Target, an HK97 gp10 family phage protein from Azospirillum: MELHEEMDALRERSGASFRDLLSAVIASEAKRVEAEAQALAEEFYKESADVRATMPPSQHARYSVRVERRAAGVSIRWILIRFFGPKTDRKRFDKTVPRGGGATYPMTSFTEAQSWERAVISSLEKWFGPLRSRSKMLAQISVLGANYQQTEEKARRDREEFDASLPDF

Starting design, an 86-residue minibinder: SEEDDELYDLAERAFERAENSDEVEDFLDALFAILYVMVFANSAGRTEELRRYADKAERLMEKSKDDERKNILAKIMKLLAKIMLQ

Co-folded model of the target and the binder:
Amino acid sequence: MELHEEMDALRERSGASFRDLLSAVIASEAKRVEAEAQALAEEFYKESADVRATMPPSQHARYSVRVERRAAGVSIRWILIRFFGPKTDRKRFDKTVPRGGGATYPMTSFTEAQSWERAVISSLEKWFGPLRSRSKMLAQISVLGANYQQTEEKARRDREEFDASLPDF
Amino acid sequence: SEEDDELYDLAERAFERAENSDEVEDFLDALFAILYVMVFANSAGRTEELRRYADKAERLMEKSKDDERKNILAKIMKLLAKIMLQ
Repeated sequence: MELHEEMDALRERSGASFRDLLSAVIASEAKRVEAEAQALAEEFYKESADVRATMPPSQHARYSVRVERRAAGVSIRWILIRFFGPKTDRKRFDKTVPRGGGATYPMTSFTEAQSWERAVISSLEKWFGPLRSRSKMLAQISVLGANYQQTEEKARRDREEFDASLPDF
Repeated sequence: SEEDDELYDLAERAFERAENSDEVEDFLDALFAILYVMVFANSAGRTEELRRYADKAERLMEKSKDDERKNILAKIMKLLAKIMLQ
């Protein structure tokens, strides 16, 4: 059997399932990133809870971290917890901390962080950075998969038009 | 399993043809077969097979073949290798 015929058979099967296979890999890897990020976020929550239980309110956390699944990746973002209103009826308001274009937050973004909080955030960001980079790569693969499929369809269509235009020999 | 062996055999034959050919379609066949193996090996937890085929892909991608499909597949393969081999 010619190799091209075997490859055409593989493409035909994957033409029905290649998108599904790639999507499954992306979903599996995103789930791993989410789990790792959530485990790291739980370390912050535990330290924050310990401080809340043993220290005065002036030392309590001013920040928190959110881990959220996306279609092709995971969002890992810090928020600043703000309170507004009179002391008898304060409302909580969460403000997104700016990160910029990099994979990690600059520590200068945490201007209201407690000393203990800054240390924990700095440590966790060393691990969050690679996770954000993996999430970005998964999103890139998703886009490239769609682009490949379009390009393959165009190449097939062009071959059909060319073959139909050939004179008899 | 026999189905696994057939996929690996196909990928090896496609790789060898691409190394000895100037044809773009032979090159694309090899990259596609290798990509399929990498995805399969990763889902099966076969890290050494994944690494071996990522290396084969890198060797082929060093050969200059200007084709849009090749360039997209190469980008996918590089990103998958970075994620899967961490």

The site is mostly helical. Binder helices 1 and 2 meet target Met7, Leu10, Phe18 and Leu21, while helix 4 follows target Met137, Ile141, Leu144 and Tyr148. All structures and binding effects here are computed, not measured. Each design makes replacements in the best design so far, initially the starting binder.

Q: Binder Phe32 touches target Phe18, Tyr36 touches target Leu21, and Asn42 hydrogen-bonds to target Glu29. What does F32Y+Y36V+N42D do?

A: Predicted binding is essentially unchanged, so the starting design stays. Tyr32 hydrogen-bonds to the target's Gly15 backbone, Val36 touches only target Leu10, and Asp42 pairs with target Arg32 but sits near the like-charged Glu29. Gains and losses may cancel.

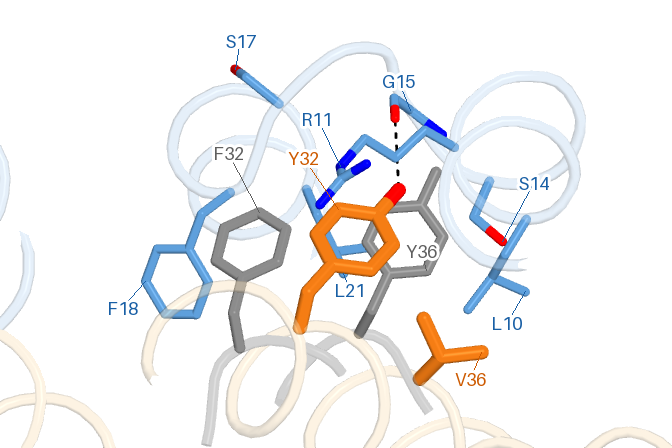
F32Y and Y36V near target Leu10, Gly15 and Phe18, with old side chains gray, new ones orange and target residues blue. Each close-up shows one of several predicted models, with close polar atoms joined by dashes; the description keeps to bonds found in a majority of the models.

Q: What if F32Y+Y36V+V39L pairs those aromatic replacements with enlarging binder Val39, which rests on target Leu21 and Val25?

A: The design ranks lower. Leu39 adds target Leu22, but Tyr32 makes no hydrogen bond and Val36 has no lasting contact. Lost packing at 36 may go uncompensated.

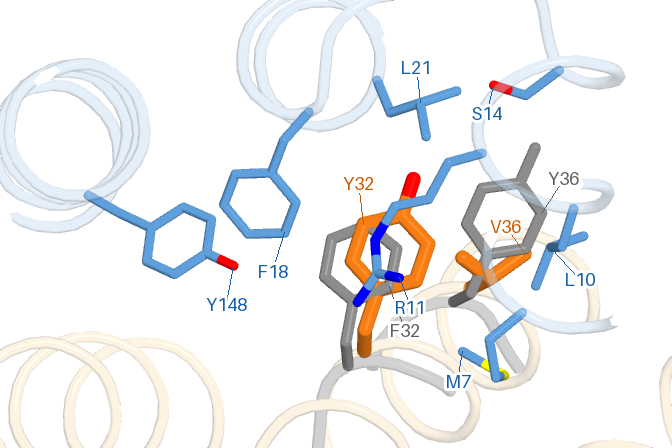
F32Y and Y36V near target Met7, Leu10 and Phe18.

Q: Binder Phe32 touches target Leu10, Leu79 and Ile83 share target Met137, and Met84 grazes target Val25. How does F32H+L79M+I83V+M84F fare?

A: It ranks about the same and is not kept. His32 trades some packing for hydrogen bonds to target Arg11 and Tyr148, Met79 and Val83 preserve the old contacts, and Phe84 settles against target Val25 and Glu29. The exchange appears even.

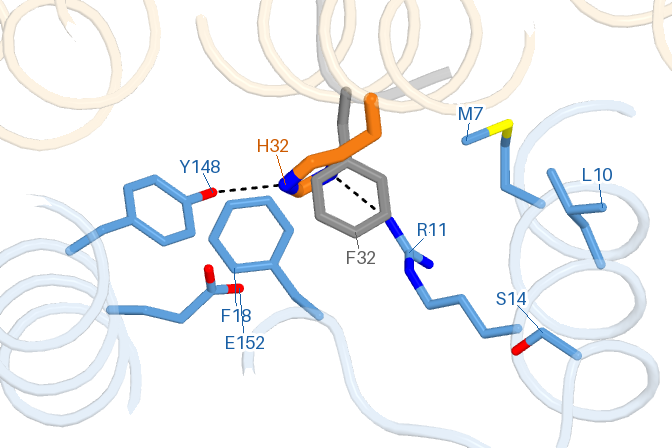
F32H with target Arg11, Phe18 and Tyr148.

Q: Binder Asp29 pairs with target Arg11, Tyr36 covers target Leu10, and Gln86 touches target Arg134. What follows from D29L+Y36L+Q86W?

A: The ranking holds level, and nothing carries forward. Leu29 and Leu36 contact target Met7, while Trp86 adds target Pro130 and Met137. Extra nonpolar contact may offset the lost salt bridge.

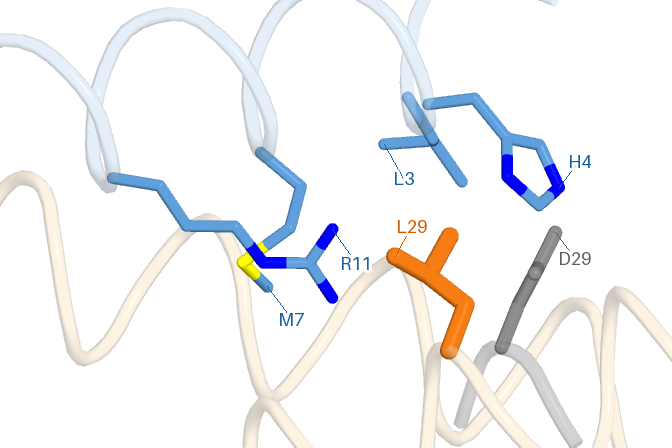
D29L with target Leu3, His4, Met7 and Arg11.

Q: What about D29Q+Y36K+L79V, which alters the same Asp29 and Tyr36, plus binder Leu79 on target Met137, Gln140 and Ile141?

A: It is predicted to diminish binding. Lys36 hydrogen-bonds to target Ser14, but Gln29 lacks the salt bridge and Val79 no longer reaches target Gln140. Those losses probably outweigh the new bond.

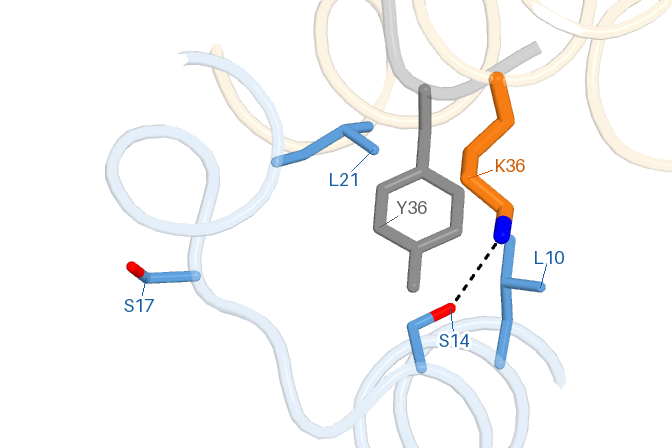
Y36K with target Leu10, Ser14 and Leu21.

Q: Binder Leu35 touches target Phe18, Tyr36 touches target Leu10, and Arg69 lies along target Tyr148 while pairing with Glu152. What does L35P+Y36R+R69K do?

A: The complex is predicted to be greatly destabilized. Pro35 only grazes target Leu21, Arg36 keeps that residue alone, and Lys69 disengages. Proline, lacking a backbone NH, may also distort helix 2.

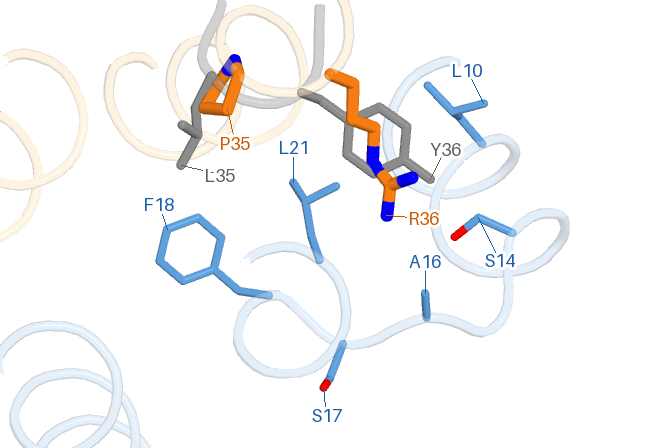
Y36R and L35P near target Leu10, Phe18 and Leu21.

Q: Binder Leu35 meets target Phe18, Glu68 meets target Thr151, and Ile72 sits against target Leu144, Asn147 and Tyr148. Where does L35I+E68P+I72K rank?

A: Far lower. Ile35 retains its contact, but Pro68 loses its own and Lys72 scarcely reaches the target. Charge probably suits this largely nonpolar patch poorly, and proline may disturb helix 4.

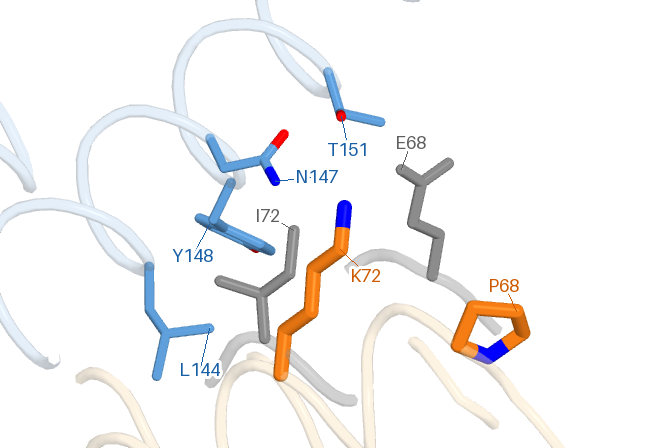
I72K and E68P with target Leu144, Tyr148 and Thr151.

Q: Binder Tyr8 and Leu50 have no regular partners, whereas Arg69 pairs with target Glu152. How does Y8F+L50I+R69Q fare?

A: Binding is predicted to diminish. Gln69 still touches target Tyr148 and Thr151 but loses Glu152 and Ala155, a plausible cost of a shorter, neutral side chain. Phe8 and Ile50 stay off the interface.

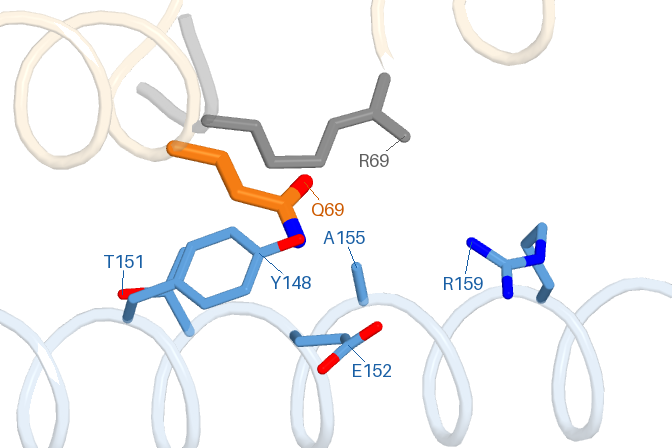
R69Q with target Tyr148, Thr151 and Glu152.

Q: Binder Arg17, Tyr36, Glu68 and Arg69 touch target Leu3, Leu10, Thr151 and Glu152, respectively. What comes of R17V+Y36K+E68Y+R69D?

A: The design ranks much lower. Val17 and Lys36 remain engaged, but Tyr68 loses contact and Asp69 only brushes the target. A short acid near target Glu152 is a likely contributor.

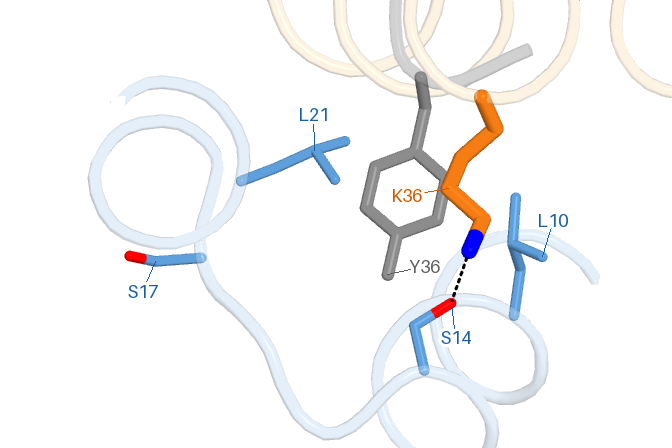
Y36K beside target Leu10, Ser14 and Leu21.

Q: Binder Asp26 grazes target His4, while Arg69 and Leu73 share target Tyr148. What does D26H+R69N+L73F do?

A: It is predicted to diminish binding sharply. Phe73 spreads across target Asn147, Tyr148 and Thr151, but His26 and Asn69 hold no contact. The ring apparently cannot make up for the arginine.

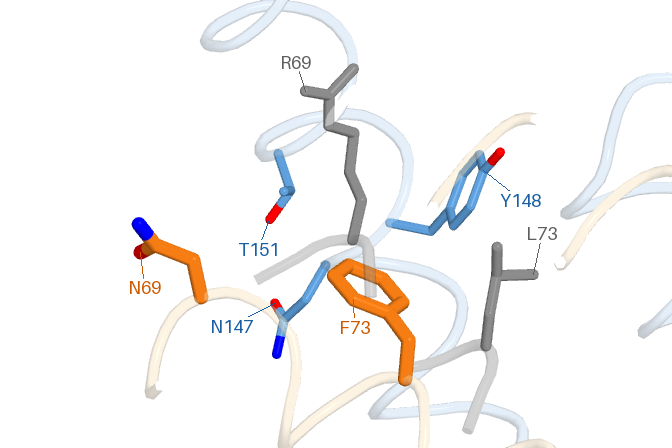
R69N and L73F near target Asn147, Tyr148 and Thr151, with the old binder laid onto the new pose.

Q: Binder Leu28 and Leu31 lack steady partners, and Phe32 lies among target Leu10, Ser14 and Phe18. How does L28E+L31A+F32Y fare?

A: It is predicted to boost binding and becomes the best design so far. Glu28 hydrogen-bonds to target Tyr148, Tyr32 bonds to target Ser14 and the Ala16 backbone, and Ala31 grazes target Phe18. These bonds may outweigh the loss of binder Arg69's salt bridge. F32Y brought no gain in earlier combinations, so the credit belongs to the set.

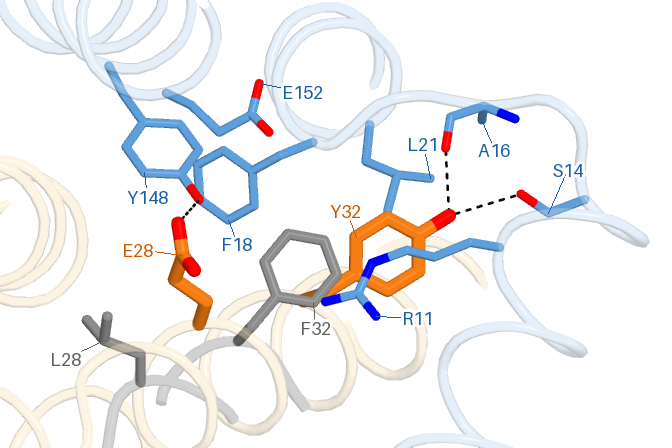
F32Y and L28E with target Ser14, Ala16 and Tyr148.

Q: Binder Leu10 touches target Met7, Leu35 now covers target Phe18, Leu21 and Leu22, and Lys75 touches target Leu144. What follows from L10V+L35E+K75I?

A: It ranks far lower, and no reliable binding arrangement emerges. Burying Glu35 against nonpolar residues could be costly, though there are no contacts to confirm this.

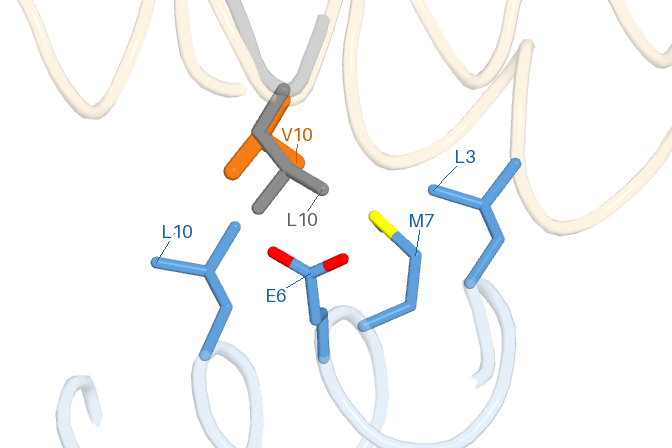
L10V laid onto the earlier pose, near target Glu6, Met7 and Leu10.

Q: Binder Arg69 and Leu73 contact target Tyr148, and Ile76 contacts target Phe18, Leu22 and Leu144. What does R69A+L73A+I76V do?

A: It is predicted to destabilize the complex severely. The binder sits differently, with none of these positions engaged. The smaller side chains probably remove support for helix 4 on the target.

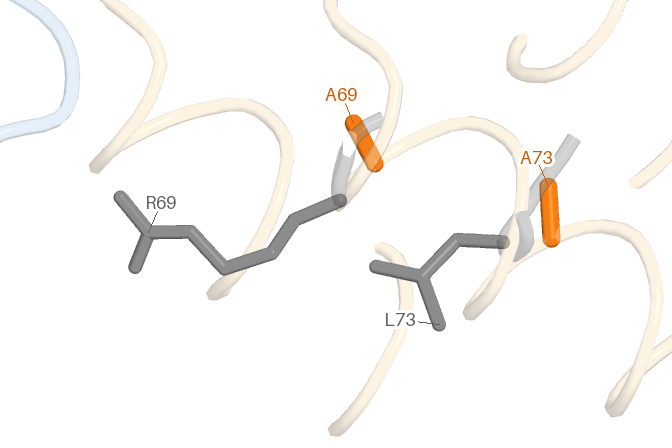
R69A and L73A, with the old binder laid onto the new pose and no target residues drawn.

Q: Binder Arg13 pairs with target Glu6, while Val39, Leu80 and Met84 touch target Leu21, Ile141 and Glu29, respectively. Where does R13Y+V39I+L80K+M84A rank?

A: Much lower, with no trustworthy placement on the target. Lysine in a nonpolar spot and the removed salt bridge are both suspects, but the cause is unresolved.

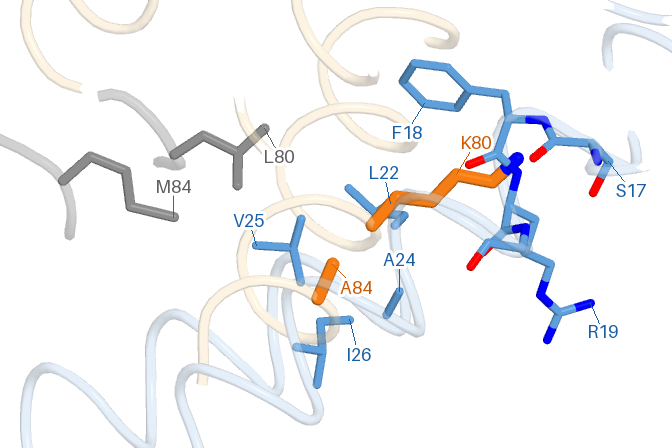
L80K and M84A laid onto the earlier pose, near target Leu22 and Val25.

Q: Binder Val39 touches target Leu21, while Glu23, Met38 and Lys78 make no lasting contact. What comes of E23K+M38R+V39L+K78Y?

A: This set is predicted to stabilize the complex and is carried forward. Arg38 rests on target Val25 and pairs with Glu29, despite the target's nearby Arg32. Leu39 covers target Leu21, Ala24 and Val25. Since Lys23 and Tyr78 remain unengaged, the wider helix 2 contact probably explains the gain.

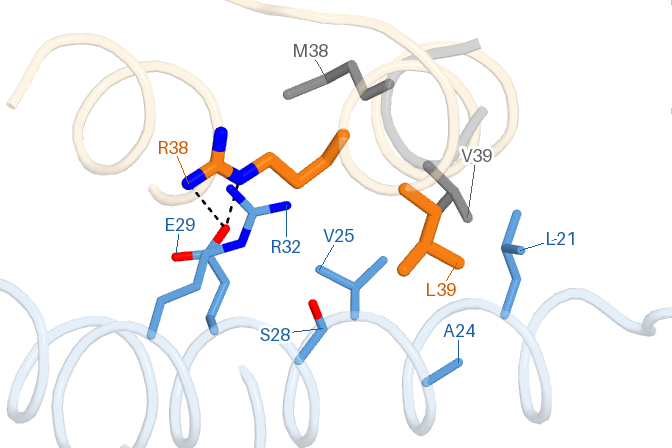
V39L and M38R with target Leu21, Val25, Glu29 and Arg32.

Q: Binder Tyr32 bonds to target Ser14 and Ala16, Leu79 touches target Gln140, and Ala14 and Leu80 graze target Leu3 and Ile141, respectively. How does A14Y+Y32F+L79V+L80F fare?

A: It ranks lower. Tyr14 engages target Leu3 and Met7, and Phe80 meets target Leu22, Val25 and Ile141. However, Phe32 loses the hydroxyl's bonds and Val79 loses target Gln140, which may matter more.

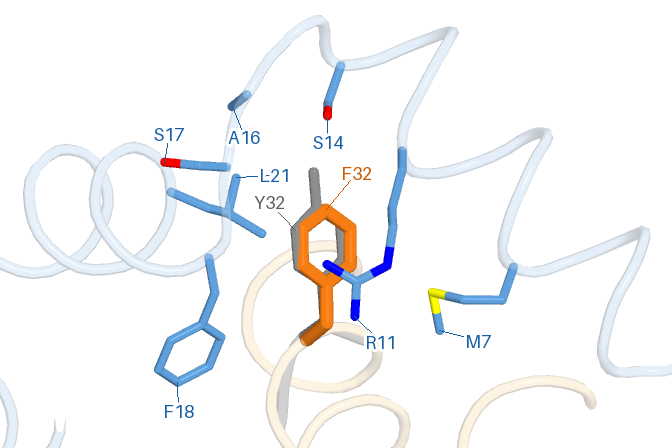
Y32F with target Ser14, Ala16 and Phe18.

Q: Binder Leu73 sits on target Phe18 and Tyr148, while Leu7 and Leu80 brush target Leu10 and Ile141, respectively. What does L7K+L73Y+L80V do?

A: Predicted binding hardly changes, and the replacements are not kept. Tyr73 keeps the same partners, Lys7 disengages and Val80 remains marginal. Binder Glu28 loses its bond to target Tyr148, perhaps offset by packing gained elsewhere.

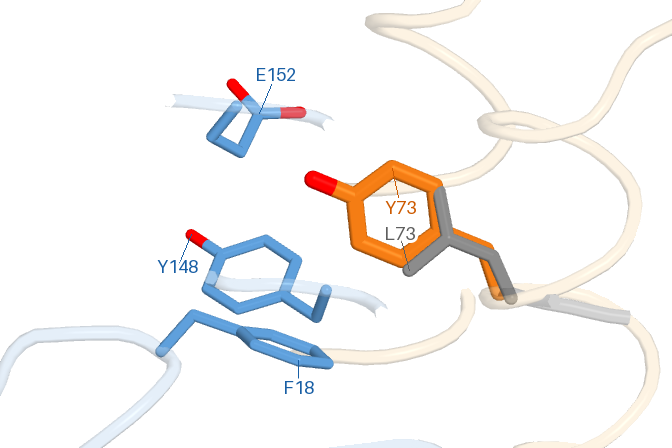
L73Y with target Phe18, Tyr148 and Glu152.

The best design overall carries E23K+L28E+L31A+F32Y+M38R+V39L+K78Y. It ranks far higher than the start, and its interface is predicted with confidence.

Final sequence: SEEDDELYDLAERAFERAENSDKVEDFEDAAYAILYVRLFANSAGRTEELRRYADKAERLMEKSKDDERKNILAKIMYLLAKIMLQ

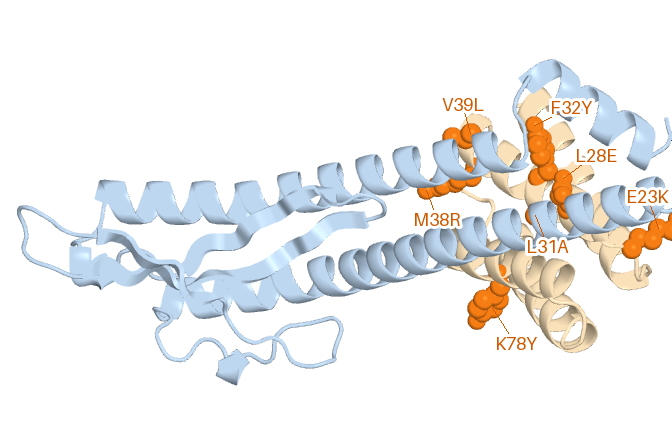
The final complex, with the target pale blue, the binder pale orange and side chains that differ from the start as orange spheres.

The predictions favor a nonpolar core with well-placed polar partners, although no replacement is tested alone. On binder helix 2, they favor leucines at 35 and 39 over the target's Phe18 to Val25 stretch, and tyrosine at 32 to combine packing with hydrogen bonds. Binder Glu28 and Asp29 complement target Arg11, and Arg38 complements target Glu29.

On helix 4, they favor substantial hydrophobic side chains at 72, 73, 76 and 79, facing target Met137 through Tyr148. Arginine is preferred at 69, as every design replacing it ranks lower. The predictions argue against proline in the contacting helices, charge at 35, 72 or 80, and shrinking positions 69, 73 and 76 together.